Client: The target is a DUF861 domain-containing protein from Aeromicrobium yanjiei, possibly a single domain of it, and the binder is a nanobody.

Target sequence: MWERGGAVMVETLSLSLNENVEWTGGDPVPAERVIDGEPLFSTIRTVEQGAVTAGFWRCTPGRFQASRTGSDEVFTVIRGAGRVIADGSDAVQLAPGVVVVIRSGWSGVWEIDETIEKAFIITASS

Starting nanobody: QVQLQESGGGLVQPGGSLRLSCAASGLTSSTNYMGWFRQAPGKEREFVAMISWKSGSTDYADSVKGRFTISRDNGKNTVYLQMDSLKPEDTAVYYCAASDDLPEGPLSVVEVNSWGQGTQVTVSS

Where does the nanobody sit?

Consultant: Its CDR3 loop lies across the target's strands, among Trp57, Arg68 and Lys118, and reaches the loop at Thr69. CDR1 and CDR2 meet a helix carrying the target's Glu32 and Arg33. Numbering runs sequentially along each chain, without an antibody scheme. All structures and outcomes here are computed, not measured. Each trial is compared with the parent, the best design so far.

Client: What happens with phenylalanine in place of the binder's Tyr33 and aspartate in place of its Ser108?

Consultant: A large predicted loss. In the parent, Tyr33 hydrogen-bonds to target Arg33, and Ser108 rests against target Thr53. Phenylalanine lacks the hydroxyl and aspartate adds a charge, but the variant cannot be placed reliably, and neither change can be singled out.

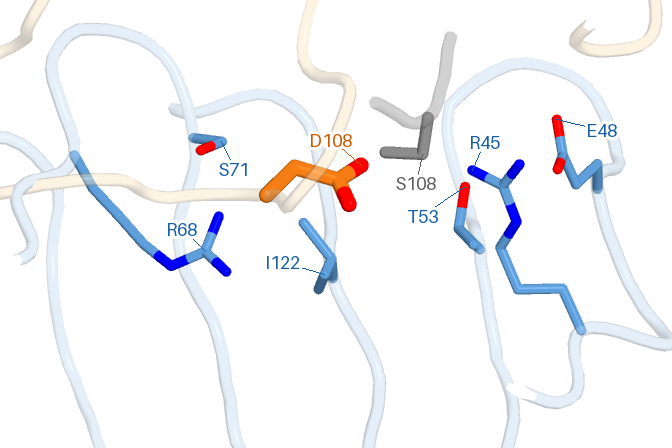
Aspartate in place of Ser108, laid onto the parent's pose near target Thr53 and Arg45, with the old side chain gray, the new one orange and target residues blue. Throughout, dashed lines are the polar contacts of just the one model drawn; the discussion ignores those that don't recur across predictions.

Client: And serine in place of Glu104, in CDR3?

Consultant: Predicted binding is much weaker, with no dependable pose. Glu104 lies against target Trp57 and Trp110 and forms salt bridges with Arg68 and Lys118. Short, neutral serine presumably cannot replace these, which seems to outweigh any relief from the target's nearby acidic Glu73.

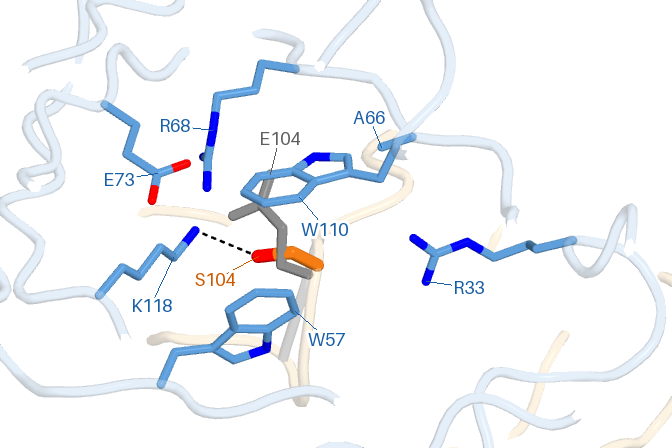
Serine in place of Glu104, with target Trp57, Arg68, Trp110 and Lys118.

Client: What about isoleucine in place of Ser55, in CDR2?

Consultant: It comes out behind in the prediction. Isoleucine still touches target Glu32 but cannot make serine's hydrogen bond to it, and binder Ser57 loses contact with target Pro30. New contacts elsewhere do not compensate, suggesting that a hydroxyl suits this acidic spot better.

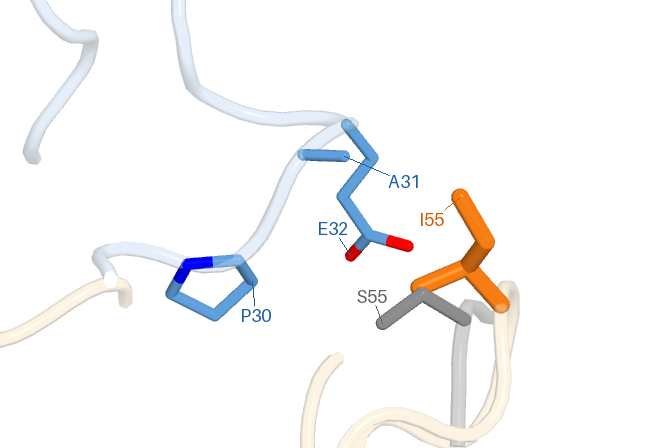
Isoleucine in place of Ser55, with target Pro30 and Glu32.

Client: Proline in place of Glu111, in CDR3?

Consultant: That is strongly disfavored by the calculation. Glu111 pairs with target Arg68 and leans on Ile122, whereas the variant finds no reliable placement. Proline removes the charge and restricts the backbone, and either could matter.

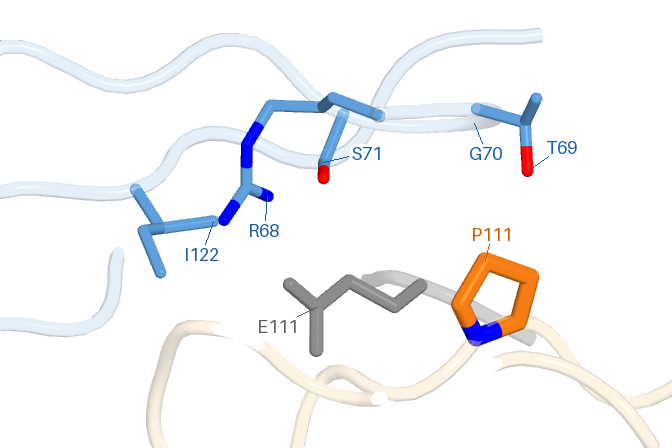
Proline in place of Glu111, with target Arg68 and Ile122.

Client: How does glycine in place of Asp59, in CDR2, fare?

Consultant: It gives a predicted gain and becomes the parent. Asp59 sits close to target Asp27, while glycine makes no lasting contact, so the likely benefit is removing repulsion. Binder Lys65 now forms a salt bridge with Asp27, Ser57 hydrogen-bonds to target Glu32, and the backbone of binder Asp100 bonds to target Thr69.

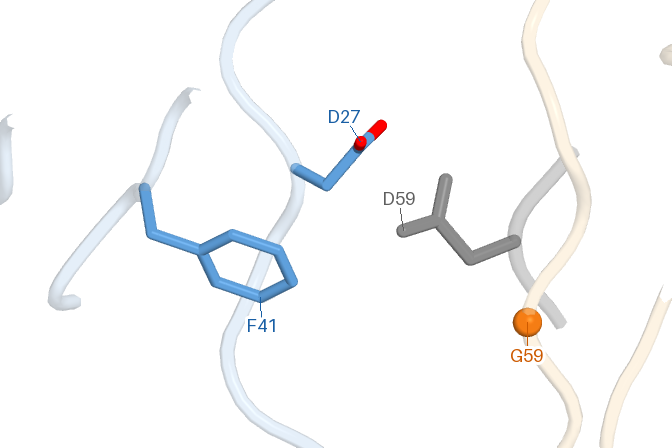
Glycine in place of Asp59, with target Asp27 and Phe41.

Client: Suppose there is aspartate in place of Gly59, with asparagine in place of Asp100 in CDR3.

Consultant: The pair comes out far behind in the prediction. The like charge beside target Asp27 returns. Asn100 only grazes target Ser67 and Thr69, losing the close contact and backbone hydrogen bond with Thr69. This trial alone cannot apportion the loss.

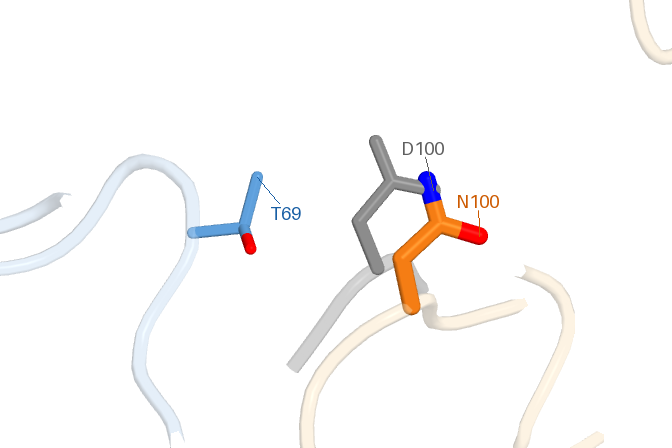
Asparagine in place of Asp100, with target Thr69.

Client: What of methionine in place of Pro103 and proline in place of Leu107, both in CDR3?

Consultant: The predicted loss is large, and the pose is uncertain. In the parent, the backbone of Pro103 hydrogen-bonds to target Arg33, and Leu107 just brushes target Arg45. Removing one proline and adding another could reshape the loop, though their effects cannot be separated.

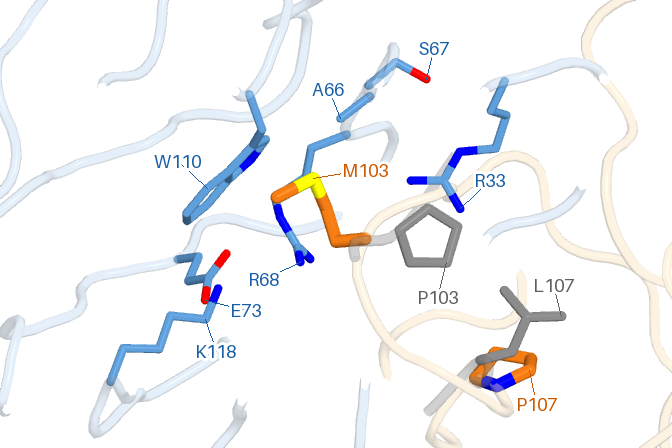
Methionine in place of Pro103 and proline in place of Leu107, with target Arg33, Ser67 and Arg68.

Client: And asparagine in place of Asp100 by itself?

Consultant: Predicted binding is about the same, and the parent stays. Asparagine still rests against target Thr69, although the backbone hydrogen bond goes. The charge here appears dispensable, so the earlier paired loss probably reflects restoring Asp59, alone or in combination.

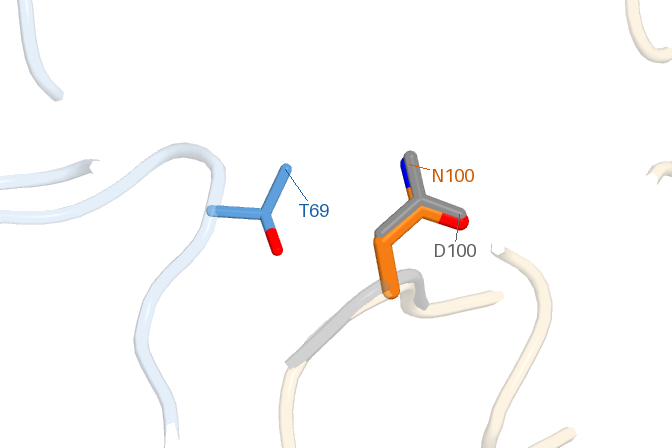
Asparagine in place of Asp100, with target Thr69.

Client: Leucine in place of the binder's Asp101?

Consultant: The calculation disfavors it heavily, leaving no trustworthy pose. Asp101 lies against target Arg68 and hydrogen-bonds to Ser71 and the backbone of Thr69 and Gly70. Leucine's larger, nonpolar side chain offers no such bonds, a likely mismatch with this polar loop.

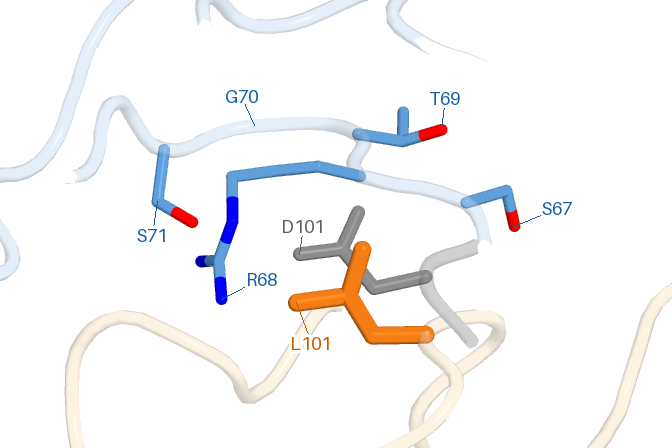
Leucine in place of Asp101, with target Arg68, Thr69, Gly70 and Ser71.

Client: How about threonine in place of Asp100 together with arginine in place of Pro103?

Consultant: Predicted binding is far weaker. The parent's residues make backbone hydrogen bonds to target Thr69 and Arg33, respectively, but the variant has no settled placement. Arginine might be repelled by the target's Arg33 and Arg68, though threonine could also contribute.

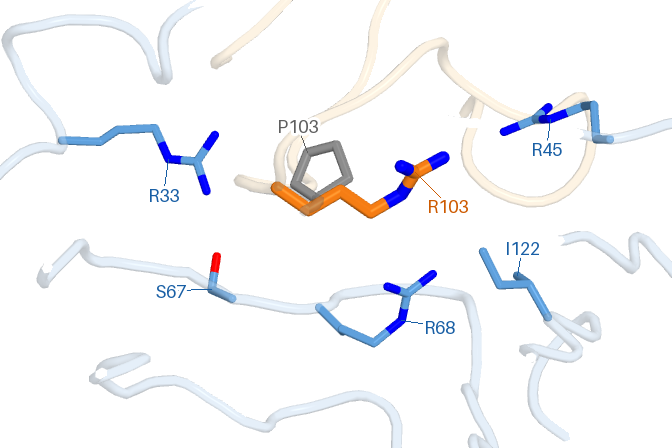
Arginine in place of Pro103, with target Arg33 and Arg68.

Client: What does arginine in place of Gly105, in CDR3, do?

Consultant: It brings a large predicted loss, with no reliable pose. Gly105 only skims target Phe41, Thr43 and Trp57. A long, charged side chain may not fit there, or the loop may need glycine's backbone freedom.

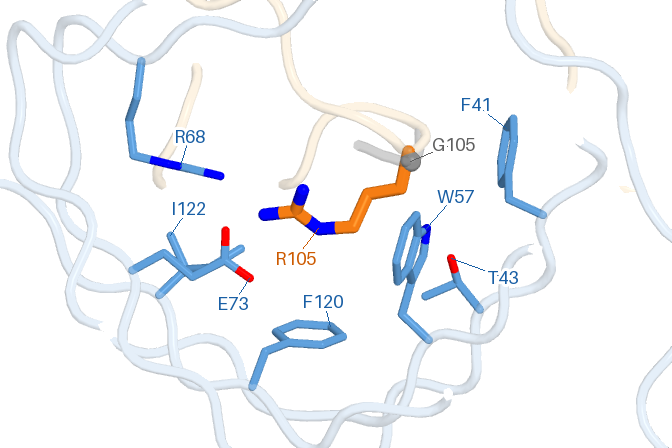
Arginine in place of Gly105, with target Phe41, Thr43 and Trp57.

Client: Lysine in place of Ser52, in CDR2?

Consultant: Lysine comes out behind in the prediction. Serine hydrogen-bonds to target Glu32, which lysine hardly reaches despite its opposite charge. The geometry apparently suits a short hydrogen-bond donor better.

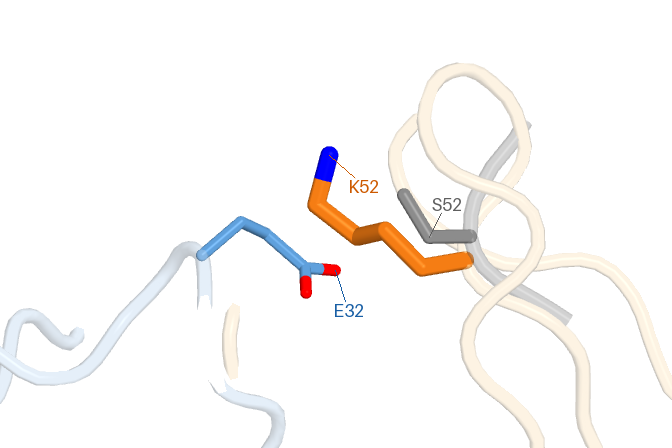
Lysine in place of Ser52, with target Glu32.

Client: What about threonine in place of Asp101 and tyrosine in place of Pro106, both in CDR3?

Consultant: The pair is strongly favored by the calculation and becomes the parent. Thr101 keeps the contact with target Arg68 and the hydrogen bond to Thr69's backbone, giving up those to Gly70 and Ser71. Tyr106 retains proline's contact with target Phe41 and backbone bond to Arg45, and now also rests against Asp27 and hydrogen-bonds to it. Binder Asn113 gains a bond to target Thr69's backbone, while binder Asp100 loses its bond to Thr69. Tyrosine's reach is a plausible benefit, but neither change is tested alone.

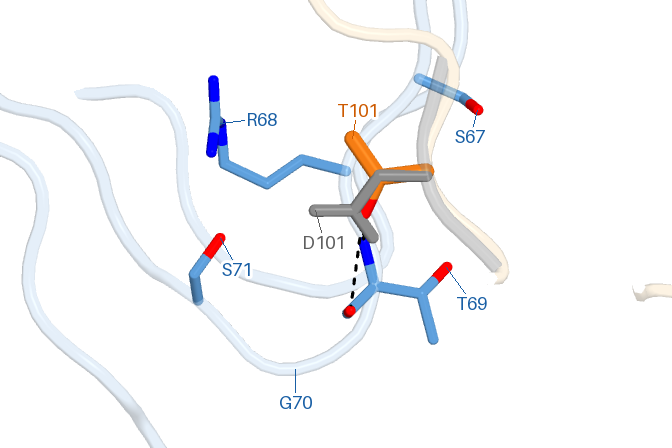
Threonine in place of Asp101, with target Arg68, Thr69, Gly70 and Ser71.

Client: And isoleucine in place of Gly105?

Consultant: It falls far behind in the prediction. Isoleucine makes fuller contact than glycine, against target Thr43, Trp57, Phe120 and Ile122. However, binder Ser57 loses its bond to target Glu32, and binder Thr101 and Val110 lose contact with target Arg68 and Val52. As with arginine, added bulk or reduced flexibility may disturb the wider fit.

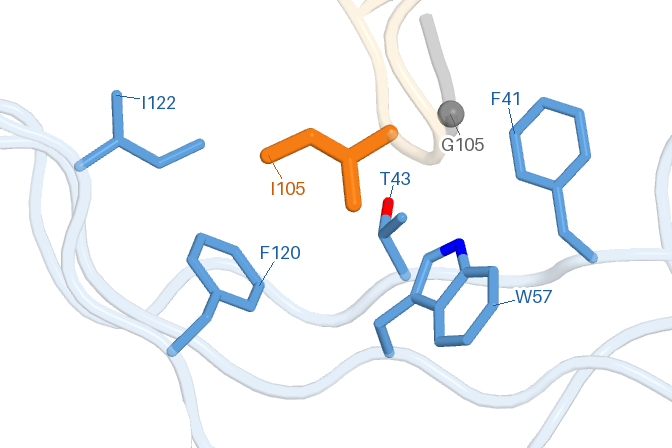
Isoleucine in place of Gly105, with target Thr43, Trp57, Phe120 and Ile122.

Client: Isoleucine in place of Tyr33, in CDR1?

Consultant: Predicted binding is much weaker, and the placement is doubtful. Isoleucine cannot reproduce tyrosine's hydrogen bond to target Arg33. The earlier phenylalanine variant also lacks the hydroxyl, which fits a role for that bond, though the ring may matter too.

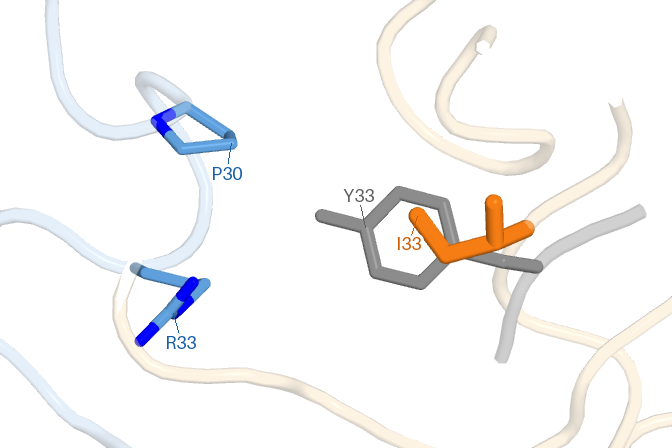
Isoleucine in place of Tyr33, with target Pro30 and Arg33.

Client: What happens with valine in place of Leu102, in CDR3?

Consultant: That is a predicted loss. Valine keeps the backbone bonding with target Ser67 and still touches Arg33 and Ala66. It loses leucine's close fit against Ser67 and backbone bond to Arg33, and binder Tyr33 also lets go of that arginine. Leucine's extra length probably helps seat this region.

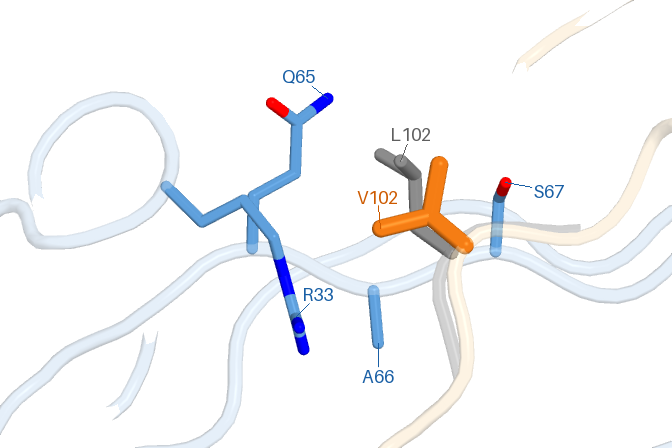
Valine in place of Leu102, with target Arg33, Ala66 and Ser67.

Client: Methionine in place of the binder's Leu107?

Consultant: The calculation strongly disfavors it. Leucine's faint contact with target Arg45 disappears and the pose shifts. Binder Ser55 and Ser57 lose contacts with target Glu32, and binder Lys65 loses its salt bridge to target Asp27. The local contacts do not explain so large an effect; leucine may support the loop's shape.

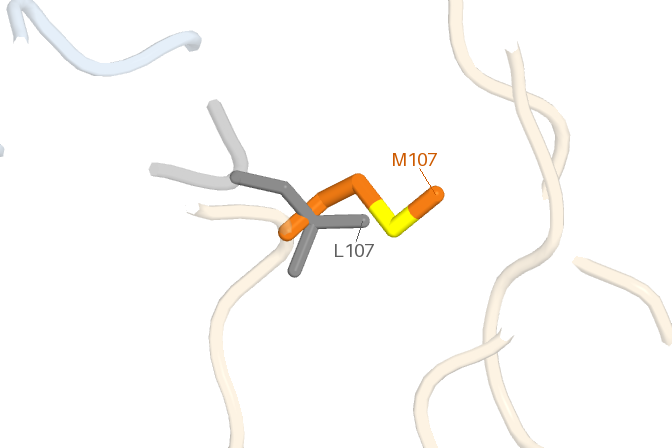
Methionine in place of Leu107, with the old binder laid onto the new pose and no target residue close enough to draw.

Client: How does aspartate in place of Ser57 fare, with serine in place of Pro103?

Consultant: The predicted loss is large. Asp57 touches target Pro30 and bonds to Ala31's backbone, but replaces serine's hydrogen bond to Glu32 with a like charge. Ser103 keeps the backbone bond to target Arg33, though it lacks proline's rigidity. Either change could be responsible.

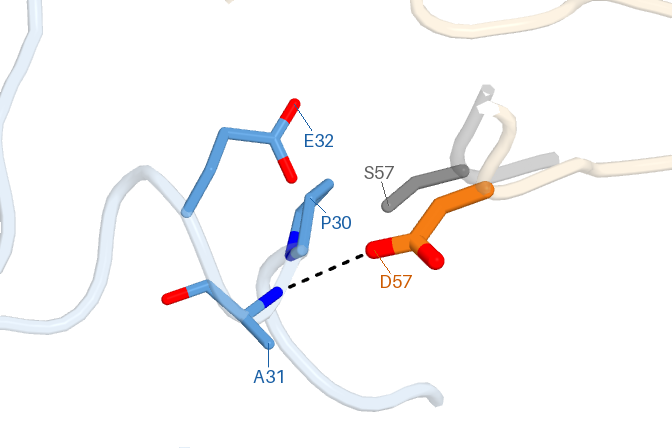
Aspartate in place of Ser57, with target Pro30, Ala31 and Glu32.

Client: Which design is best overall?

Consultant: The one carrying Gly59, Thr101 and Tyr106. It comes out far ahead of the start in the prediction, with a confidently modelled interface.

Final sequence: QVQLQESGGGLVQPGGSLRLSCAASGLTSSTNYMGWFRQAPGKEREFVAMISWKSGSTGYADSVKGRFTISRDNGKNTVYLQMDSLKPEDTAVYYCAASDTLPEGYLSVVEVNSWGQGTQVTVSS

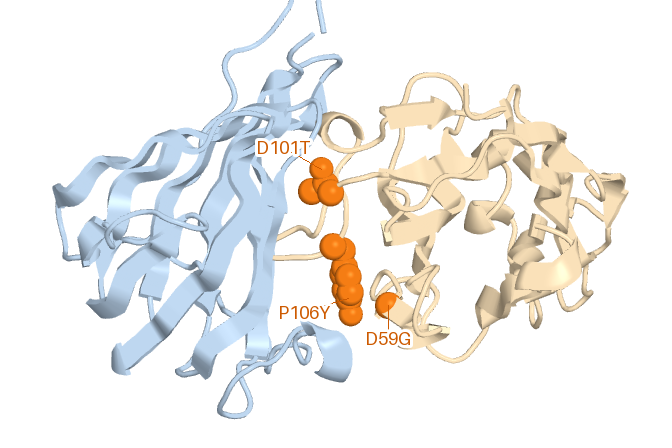
The final complex, with the target pale blue, the binder pale orange and side chains that differ from the start as orange spheres.

Client: So what does this target want from a binder?

Consultant: The predictions favor a CDR3 with acidic residues at 104 and 111 facing target Arg68, with Glu104 also reaching Lys118. They favor leucine at 102 against target Arg33 and Ala66, and small, polar threonine at 101 together with tyrosine at 106, which spans target Phe41 and Asp27. Outside CDR3, they favor tyrosine at 33 for target Arg33 and serines at 52, 55 and 57 around target Glu32. Binder position 100 tolerates asparagine.

They disfavor an acid at binder position 59, beside target Asp27, as well as leucine at 101, bulky replacements for Gly105 and methionine at 107. Keeping Pro103 is the cautious choice, since every variant replacing it is disfavored, though always alongside another change.